Designing a minibinder against a flavodoxin family protein

The target is a flavodoxin family protein from Eubacteriales.

Target sequence: MDMKVVVITGSGRRRGTSSYLADEFIRGCIENGNEVFRFDSAFMKVNPCIGCNRCRKEGICGWKDDFQTLVPHLLEADEVAFVTPVYYMCMTAQLKMTIDRMYQLEKTDGFRGDKKFIVLSSAWDCNESVFDPLMNTVKNFCKFLRWNYGGSVLAAGVDAREEIERTSYGRDAYELGRQQ

Starting binder sequence: DEVERRLKALLRKIENGEALTREEVREFFRLRREYLDTLPDDAPPPSIGSSSDVGDVSRAYQQSLRKQ

Here is the predicted structure of the unmutated complex.
């Protein structure tokens, strides 16, 4: 069974550790025969939601930016993966801006309901509890959307590409992608 | 530069309707990573190795598996 997987990244560093996790997860998904759309928030033009409710009043968001390219993929997705380093206790600001823009889709057919979500994250801190605020945040808004938790790879104690490459986290991300 | 030429060659196979092997898919991701690593941190998103190209590779490989 082929699935449509959307992968949304938040890192602004091309050589970042979470970017490495995204690469391995996506390769696994594709090798298992799934269609993938990758959206790298930090390298796209995404304006923040300003709470204007124009989307509810006029049916479309007023921002004309790269979020528009993500919309059809989010509606059609069977699975959404969030990939982010831990920045200051949670996800990157760039990922959060993309998530906030999903407000425009809340009442659109195909957005809420049976989708799976995945979290891939990395942190320099060796203490695994560093991921708790991130995981709590993602699980709660996904629960609100009625998306089902499908697993995670949480790479603690890694700071550089070369360091994470020496761990099993890359293989873990690849194998998680293969299971989709 | 060799990296970019090989990436373009793989993408042209897809444009021509040719199948990719599993090894070519692995090669695409290796080359894409290698190419993106050469870009300045503030460079605009490149036209090759883009999210669109990842999607194209995923669809082409998915279809080649169905031919089996």
């Amino acid at each position: 069974m082929d699935m449509k997987v959307v992968v949304i990244t938040g890192s602004g560093r091309r050589r970042g550790t979470s970017s490495y996790l995204a690469d391995e997860f996506i390769r696994g998904c594709i090798e298992n025969g799934n269609e993938v759309f990758r959206f790298d928030s930090a390298f796209m033009k995404v304006n923040p939601c300003i709470g204007c409710n124009r989307c509810r009043k006029e049916g479309i968001c007023g921002w004309k930016d790269d979020f528009q390219t993500l919309v059809p993929h989010l509606l059609e997705a069977d699975e959404v993966a969030f990939v982010t380093p831990v920045y200051y206790m949670c996800m990157t600001a760039q990922l959060k801006m993309t998530i906030d823009r999903m407000y425009q889709l809340e009442k659109t057919d195909g957005f809420r309901g049976d989708k799976k979500f995945i979290v891939l994250s990395s942190a320099w801190d060796c203490n695994e509890s560093v991921f708790d605020p991130l995981m709590n945040t993602v699980k709660n808004f996904c629960k609100f959307l009625r998306w089902n938790y499908g697993g995670s790879v949480l790479a603690a104690g890694v700071d550089a590409r070369e360091e994470i490459e020496r761990t099993s986290y890359g293989r873990d991300a690849y194998e998680l992608g293969r299971q989709q | 530069d060799e990296v970019e030429r090989r990436l373009k060659a793989l993408l042209r196979k897809i444009e021509n309707g040719e199948a990719l092997t599993r090894e070519e898919v692995r090669e695409f991701f290796r080359l894409r990573r290698e190419y993106l690593d050469t870009l300045p941190d503030d460079a605009p998103p490149p036209s090759i190795g883009s999210s669109s190209d990842v999607g194209d590779v995923s669809r082409a490989y998915q279809q080649s598996l169905r031919k089996q």

All structures here are computed, and every statement about binding is a prediction drawn from their interfaces, with nothing measured.

What does p.Arg26Lys + p.Ser58Tyr + p.Gln62His do to the starting binder?

Prediction: The variant is predicted to bind far more weakly, with no reliable placement. In the starting binder, Arg26 in helix 2 forms a salt bridge with target Glu31. In helix 3, Ser58 nestles against target Ile30, Glu35 and Val36, while Gln62 hydrogen-bonds to target Asp2 and the Gly33 backbone. Tyrosine may be too large for serine's niche, but the changes cannot be separated.

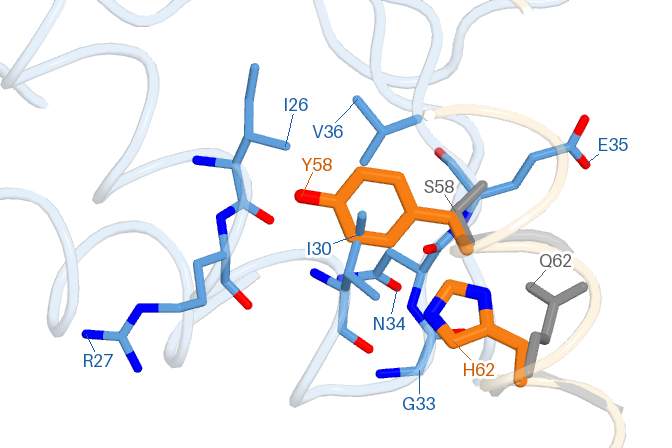
Changes p.Ser58Tyr + p.Gln62His, overlaid on the earlier pose near target Ile30, Gly33, Glu35 and Val36, with old side chains gray, new ones orange and target residues blue. Throughout, dashed lines are the polar contacts of just the one model drawn; the text counts only contacts that most of the models share.

How does p.Arg32Tyr fare in helix 2?

Prediction: It is predicted to impair binding severely, leaving the complex uncertain. Binder Arg32 pairs with target Asp23, and neutral tyrosine cannot replace that salt bridge. The attraction seems to matter despite the like charge of nearby target Arg38.

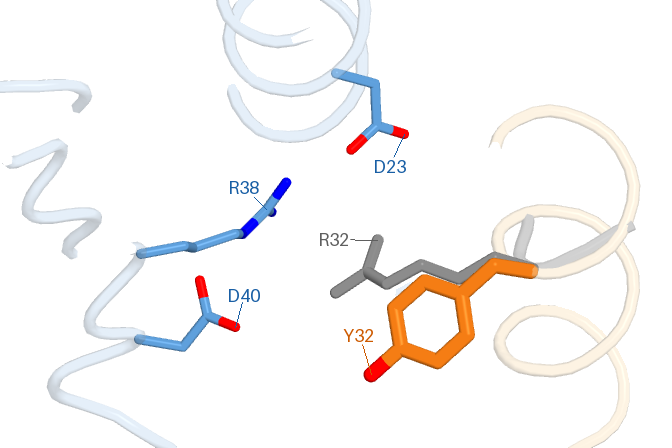
Change p.Arg32Tyr, overlaid on the earlier pose beside target Asp23, Arg38 and Asp40.

What follows from p.Arg22Leu + p.Ile48Leu + p.Ser51Ala?

Prediction: This variant is expected to be a stronger binder and becomes the current lead. In helix 2, Leu22 still rests against target Glu31, giving up arginine's salt bridge there and its hydrogen bond to target Tyr174. It also removes a positive charge near target Arg178, which may help, although binder Arg26 now lies near that residue. Ala51 in helix 3 stays against target Arg38 without serine's backbone hydrogen bond. Loop position 48 makes no lasting contact either way. No single change can take the credit.

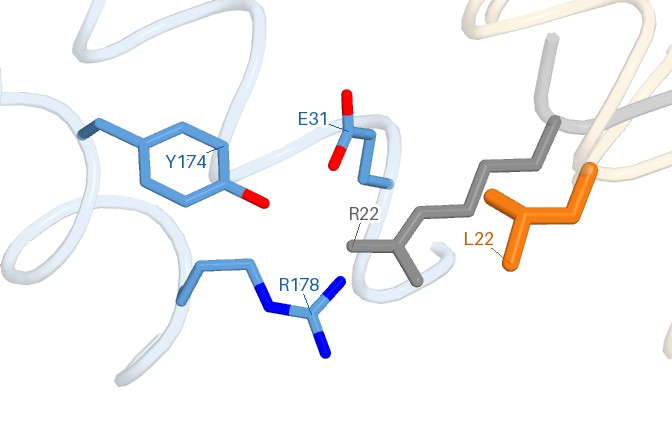
Change p.Arg22Leu beside target Glu31, Tyr174 and Arg178.

What happens with p.Arg26Trp?

Prediction: Binding is predicted to weaken greatly, and no dependable pose emerges. The current lead's Arg26 lies against target Glu31 and forms a salt bridge with it. Tryptophan removes the like charge near target Arg178, but losing the bridge, or adding a rigid ring, probably costs more.

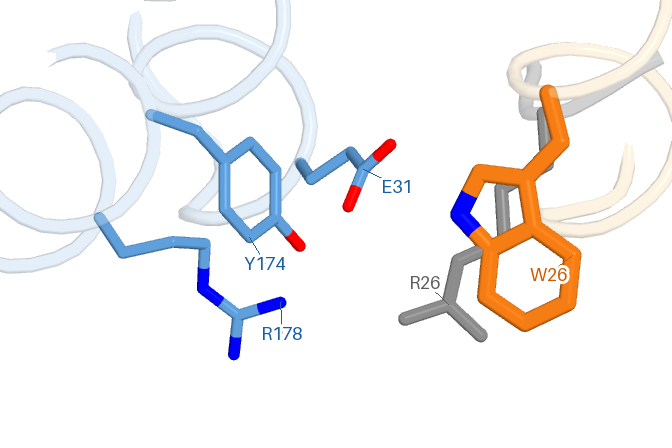
Change p.Arg26Trp near target Glu31, Tyr174 and Arg178.

How does the binder respond to p.Val25Ala + p.Ala43Ser + p.Ser58Arg?

Prediction: It is expected to be a much weaker binder, without a credible placement. Binder Val25 in helix 2 only grazes target Ile30 and Glu31, as loop residue Ala43 does target Arg14. Ser58 sits closer and hydrogen-bonds to the target's Val36 backbone, so crowding by arginine is a plausible but unisolated cause.

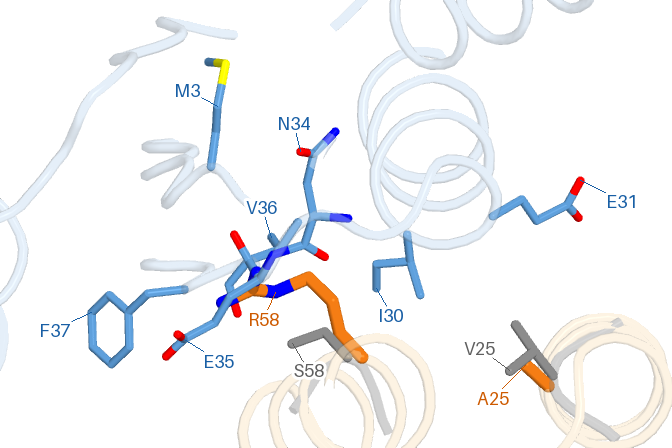
Changes p.Val25Ala + p.Ser58Arg, overlaid on the earlier pose near target Ile30, Glu31, Glu35 and Val36.

What is the effect of p.Asp56Ala in helix 3?

Prediction: The change is predicted to improve binding and joins the current lead. Neither side chain holds a steady contact with the target, and binder Arg59 loses its salt bridge to target Glu35, so the contacts do not explain the gain. Alanine favors helices more than aspartate does and may steady this one.

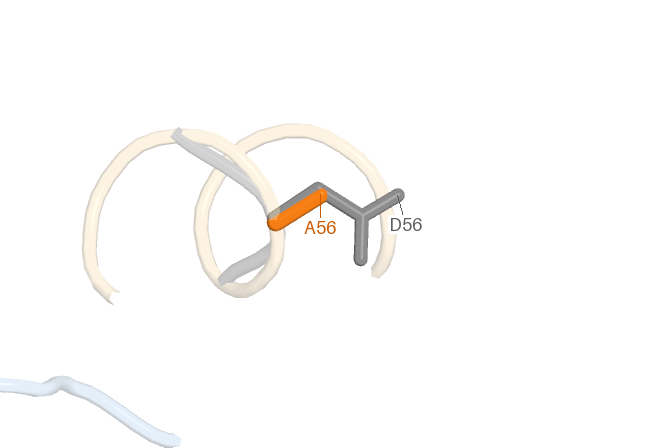
Change p.Asp56Ala, with no target residue close enough to draw.

Where does p.Leu22Lys + p.Arg59Met + p.Leu65Asp take the design?

Prediction: It is predicted to impair binding greatly, and the pose becomes unreliable. In the current lead, Leu22 rests on target Glu31, while in helix 3 Arg59 rests on target Glu35 and Leu65 brushes target Gly33. Lysine restores a positive charge near target Arg178, and the other changes make helix 3 more negative beside an acidic patch. Either could contribute.

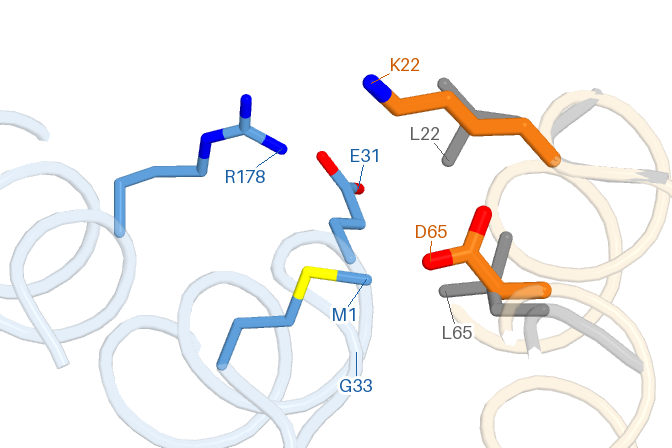
Changes p.Leu22Lys + p.Leu65Asp, overlaid on the earlier pose near target Met1, Glu31, Gly33 and Arg178.

What comes of p.Lys8Arg + p.Leu20Phe + p.Val54Ile?

Prediction: The variant is predicted to bind more tightly and is carried forward as the current lead. Binder positions 8, in helix 1, and 20, in a loop, make no persistent target contact before or after. In helix 3, Ile54 keeps valine's light touch on target Ile26 and Ile30 and also reaches Arg38. Binder Val25 settles against target Ile30, while Gln62 loses its packing against target Gly33. A better filled hydrophobic patch may explain the gain, though no change is tested alone.

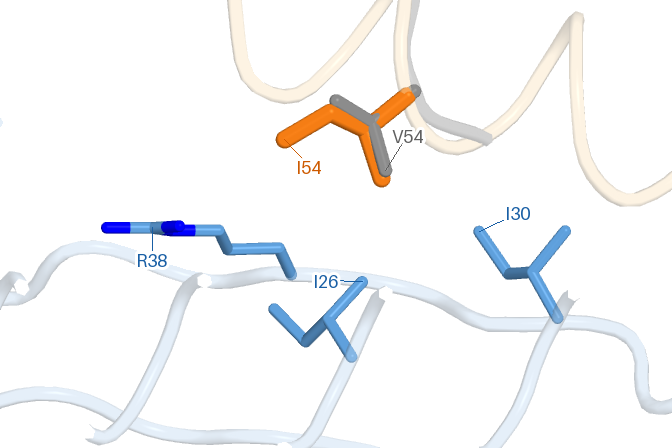
Change p.Val54Ile near target Ile26, Ile30 and Arg38.

How does p.Phe29Ile + p.Asp41Val + p.Ala51Leu compare with the current lead?

Prediction: It is predicted to weaken binding sharply, with no trustworthy arrangement of the chains. Binder Phe29 in helix 2 covers target Ile26, Arg27 and Ile30, a surface that isoleucine may not span. Valine cannot keep the salt bridge from binder loop residue Asp41 to target Arg15, and Leu51 might crowd target Arg38.

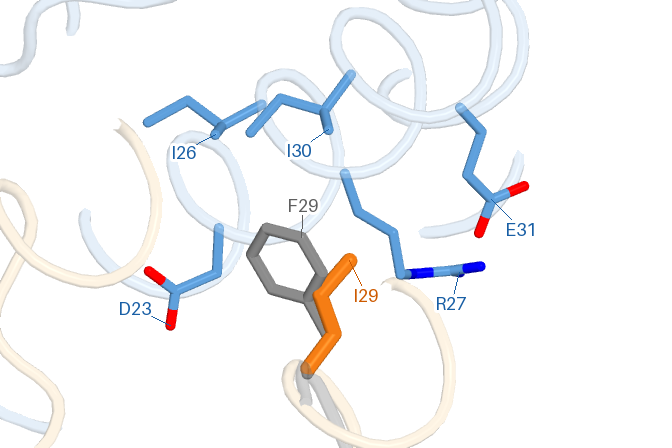
Change p.Phe29Ile, overlaid on the earlier pose near target Ile26, Arg27 and Ile30.

What does p.Leu22Ser + p.Leu39Glu + p.Arg66Glu do?

Prediction: A far weaker binder is expected. Ser22 loses leucine's contact with target Glu31. In the binder's loop, Glu39 trades packing against target Arg14 for a backbone hydrogen bond with Arg15, and binder Asp41 loses its salt bridge to that residue. In helix 3, Glu66 puts a like charge beside target Asp2, formerly arginine's partner. New backbone bonds around the loop apparently do not compensate.

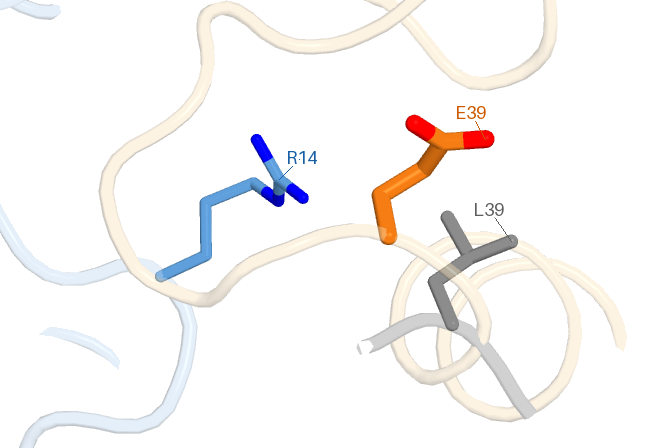
Change p.Leu39Glu beside target Arg14.

What is the result of p.Arg33Phe + p.Asp41Glu + p.Gln62Arg?

Prediction: This combination is predicted to bind more weakly. In helix 2, Phe33 stays against target Arg161 but loses arginine's contact with Tyr20 and its salt bridges to Asp23 and Glu24. Glu41 merely skims target Arg14, dropping the bridge to Arg15, and binder Asp37 loses its bridge to target Arg161. Arg62 gains bridges to target Asp2 and Glu35, but approaches Lys4 and gives up backbone bonds to Met3 and Gly33. The losses seem to outweigh the gains.

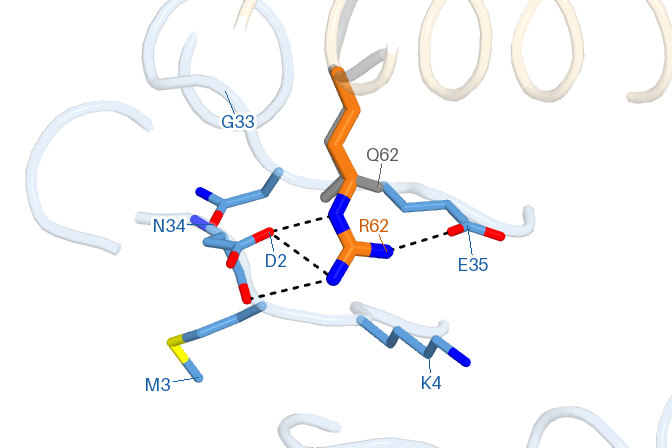
Change p.Gln62Arg near target Asp2, Met3, Lys4, Gly33 and Glu35.

How about p.Leu39Gln + p.Ala43Asp + p.Arg59Tyr?

Prediction: Together these are predicted to impair binding. Gln39 loses leucine's hold on target Arg14, Asp43 grazes target Phe43 instead of Arg14, and Tyr59 lies against target Glu35 as arginine did. Binder Arg33 exchanges target Tyr20 and Glu24 for Glu165, and binder Asp41 loses its bridge to target Arg15. A disturbed loop is a possible cause.

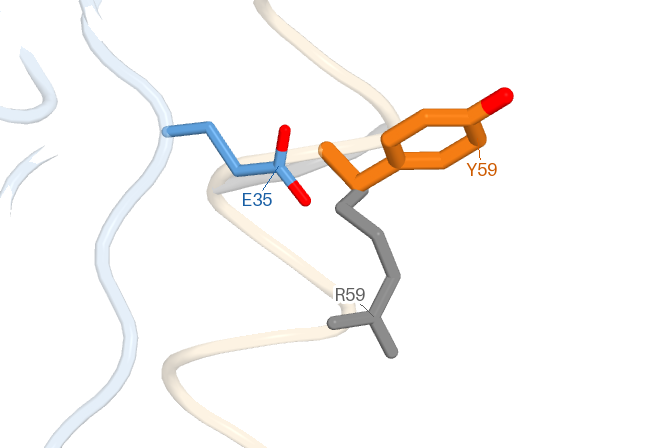
Change p.Arg59Tyr beside target Glu35.

What follows from p.Asp37Tyr + p.Leu39Phe + p.Ala51Glu?

Prediction: Binding is predicted to weaken greatly. Binder Asp37 in helix 2 bridges target Arg15 and Arg161, whereas tyrosine rests on Arg15 and hydrogen-bonds to Glu165. Phe39 exchanges packing on target Arg14 for a backbone bond with Arg15. Glu51 still touches target Arg38 but brings its charge near Asp40. Lost attraction and added repulsion probably combine.

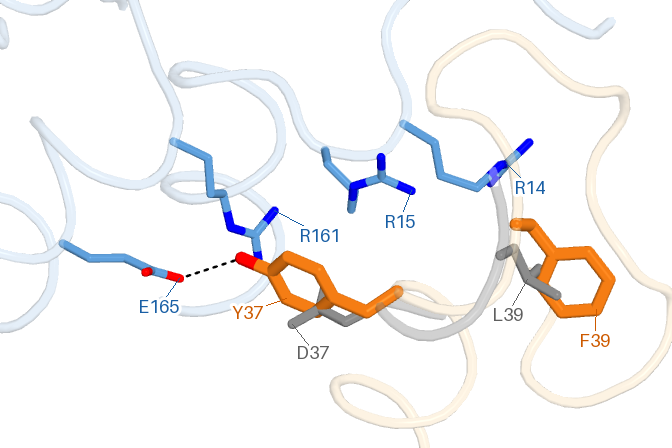
Changes p.Asp37Tyr + p.Leu39Phe near target Arg14, Arg15, Arg161 and Glu165.

How does p.Leu39Ile + p.Ile54Leu + p.Ser58Lys fare?

Prediction: The variant is predicted to bind much more weakly, its placement unresolved. The changes at binder positions 39 and 54 only reshape hydrophobic side chains, near target Arg14 and Ile30 respectively. Lysine, like the tyrosine and arginine tried earlier, may overfill Ser58's niche, although each came with other changes.

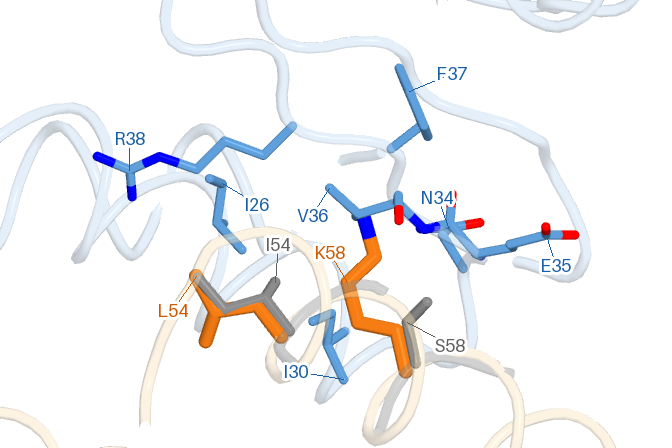
Changes p.Ile54Leu + p.Ser58Lys, overlaid on the earlier pose near target Ile26, Ile30, Glu35 and Val36.

What happens with p.Val25Ala + p.Phe29Trp + p.Asp37Leu?

Prediction: These are predicted to impair binding heavily, and no convincing complex forms. Alanine shortens the binder side chain resting on target Ile30, tryptophan may not fit where Phe29 does, and leucine cannot keep Asp37's salt bridges to target Arg15 and Arg161. Their shares are unknown.

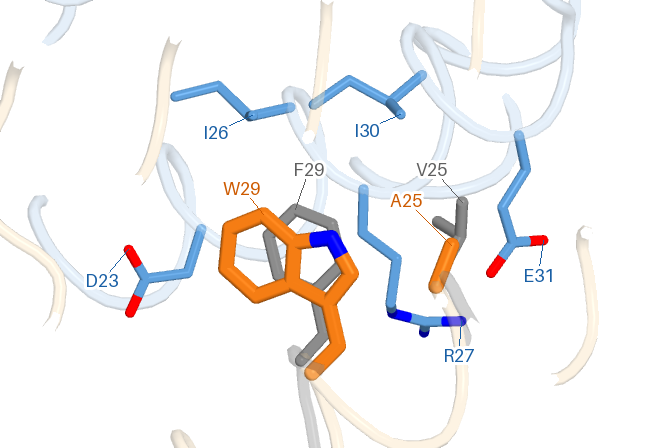
Changes p.Val25Ala + p.Phe29Trp, overlaid on the earlier pose near target Ile26, Arg27, Ile30 and Glu31.

The best design overall carries p.Lys8Arg + p.Leu20Phe + p.Arg22Leu + p.Ile48Leu + p.Ser51Ala + p.Val54Ile + p.Asp56Ala. It has a confidently modelled interface and is predicted to bind far more tightly than the starting binder.

Final binder sequence: DEVERRLRALLRKIENGEAFTLEEVREFFRLRREYLDTLPDDAPPPSLGSASDIGAVSRAYQQSLRKQ

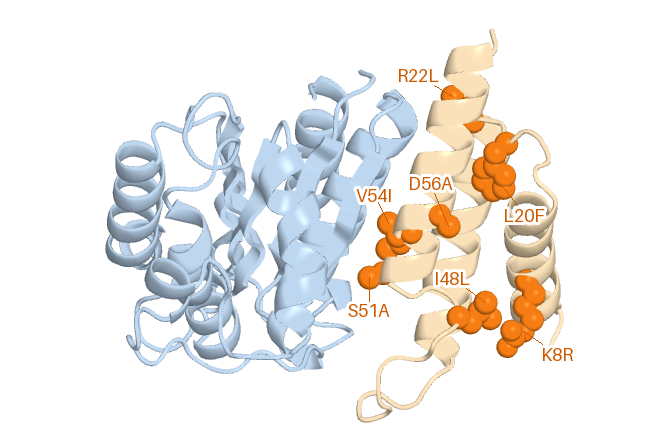
The whole final complex, with the target pale blue, the binder pale orange and side chains that differ from the start as orange spheres.

Against this target, the predictions favor hydrophobic cover for its Ile26 and Ile30, supplied by binder Val25, Phe29 and Ile54, with charge partners around it. Binder Arg26 meets target Glu31 and Arg32 meets Asp23; these have the clearest support, since replacing either alone with an aromatic residue is predicted to weaken binding greatly. Binder Arg33 adds bridges to target Asp23 and Glu24, and Arg66 to Asp2, while binder Asp37 pairs with target Arg15 and Arg161, and Asp41 with Arg15.

On evidence from combined changes, the predictions also favor leucine at binder positions 22 and 39, small residues at 51 and 58, and glutamine at 62 for hydrogen bonds to the target backbone. Alanine is preferred to aspartate at 56, away from the contacts. They argue against bulk at 58, reshaping Phe29, removing the charge at 37, and placing binder acids beside target Asp2 or Asp40.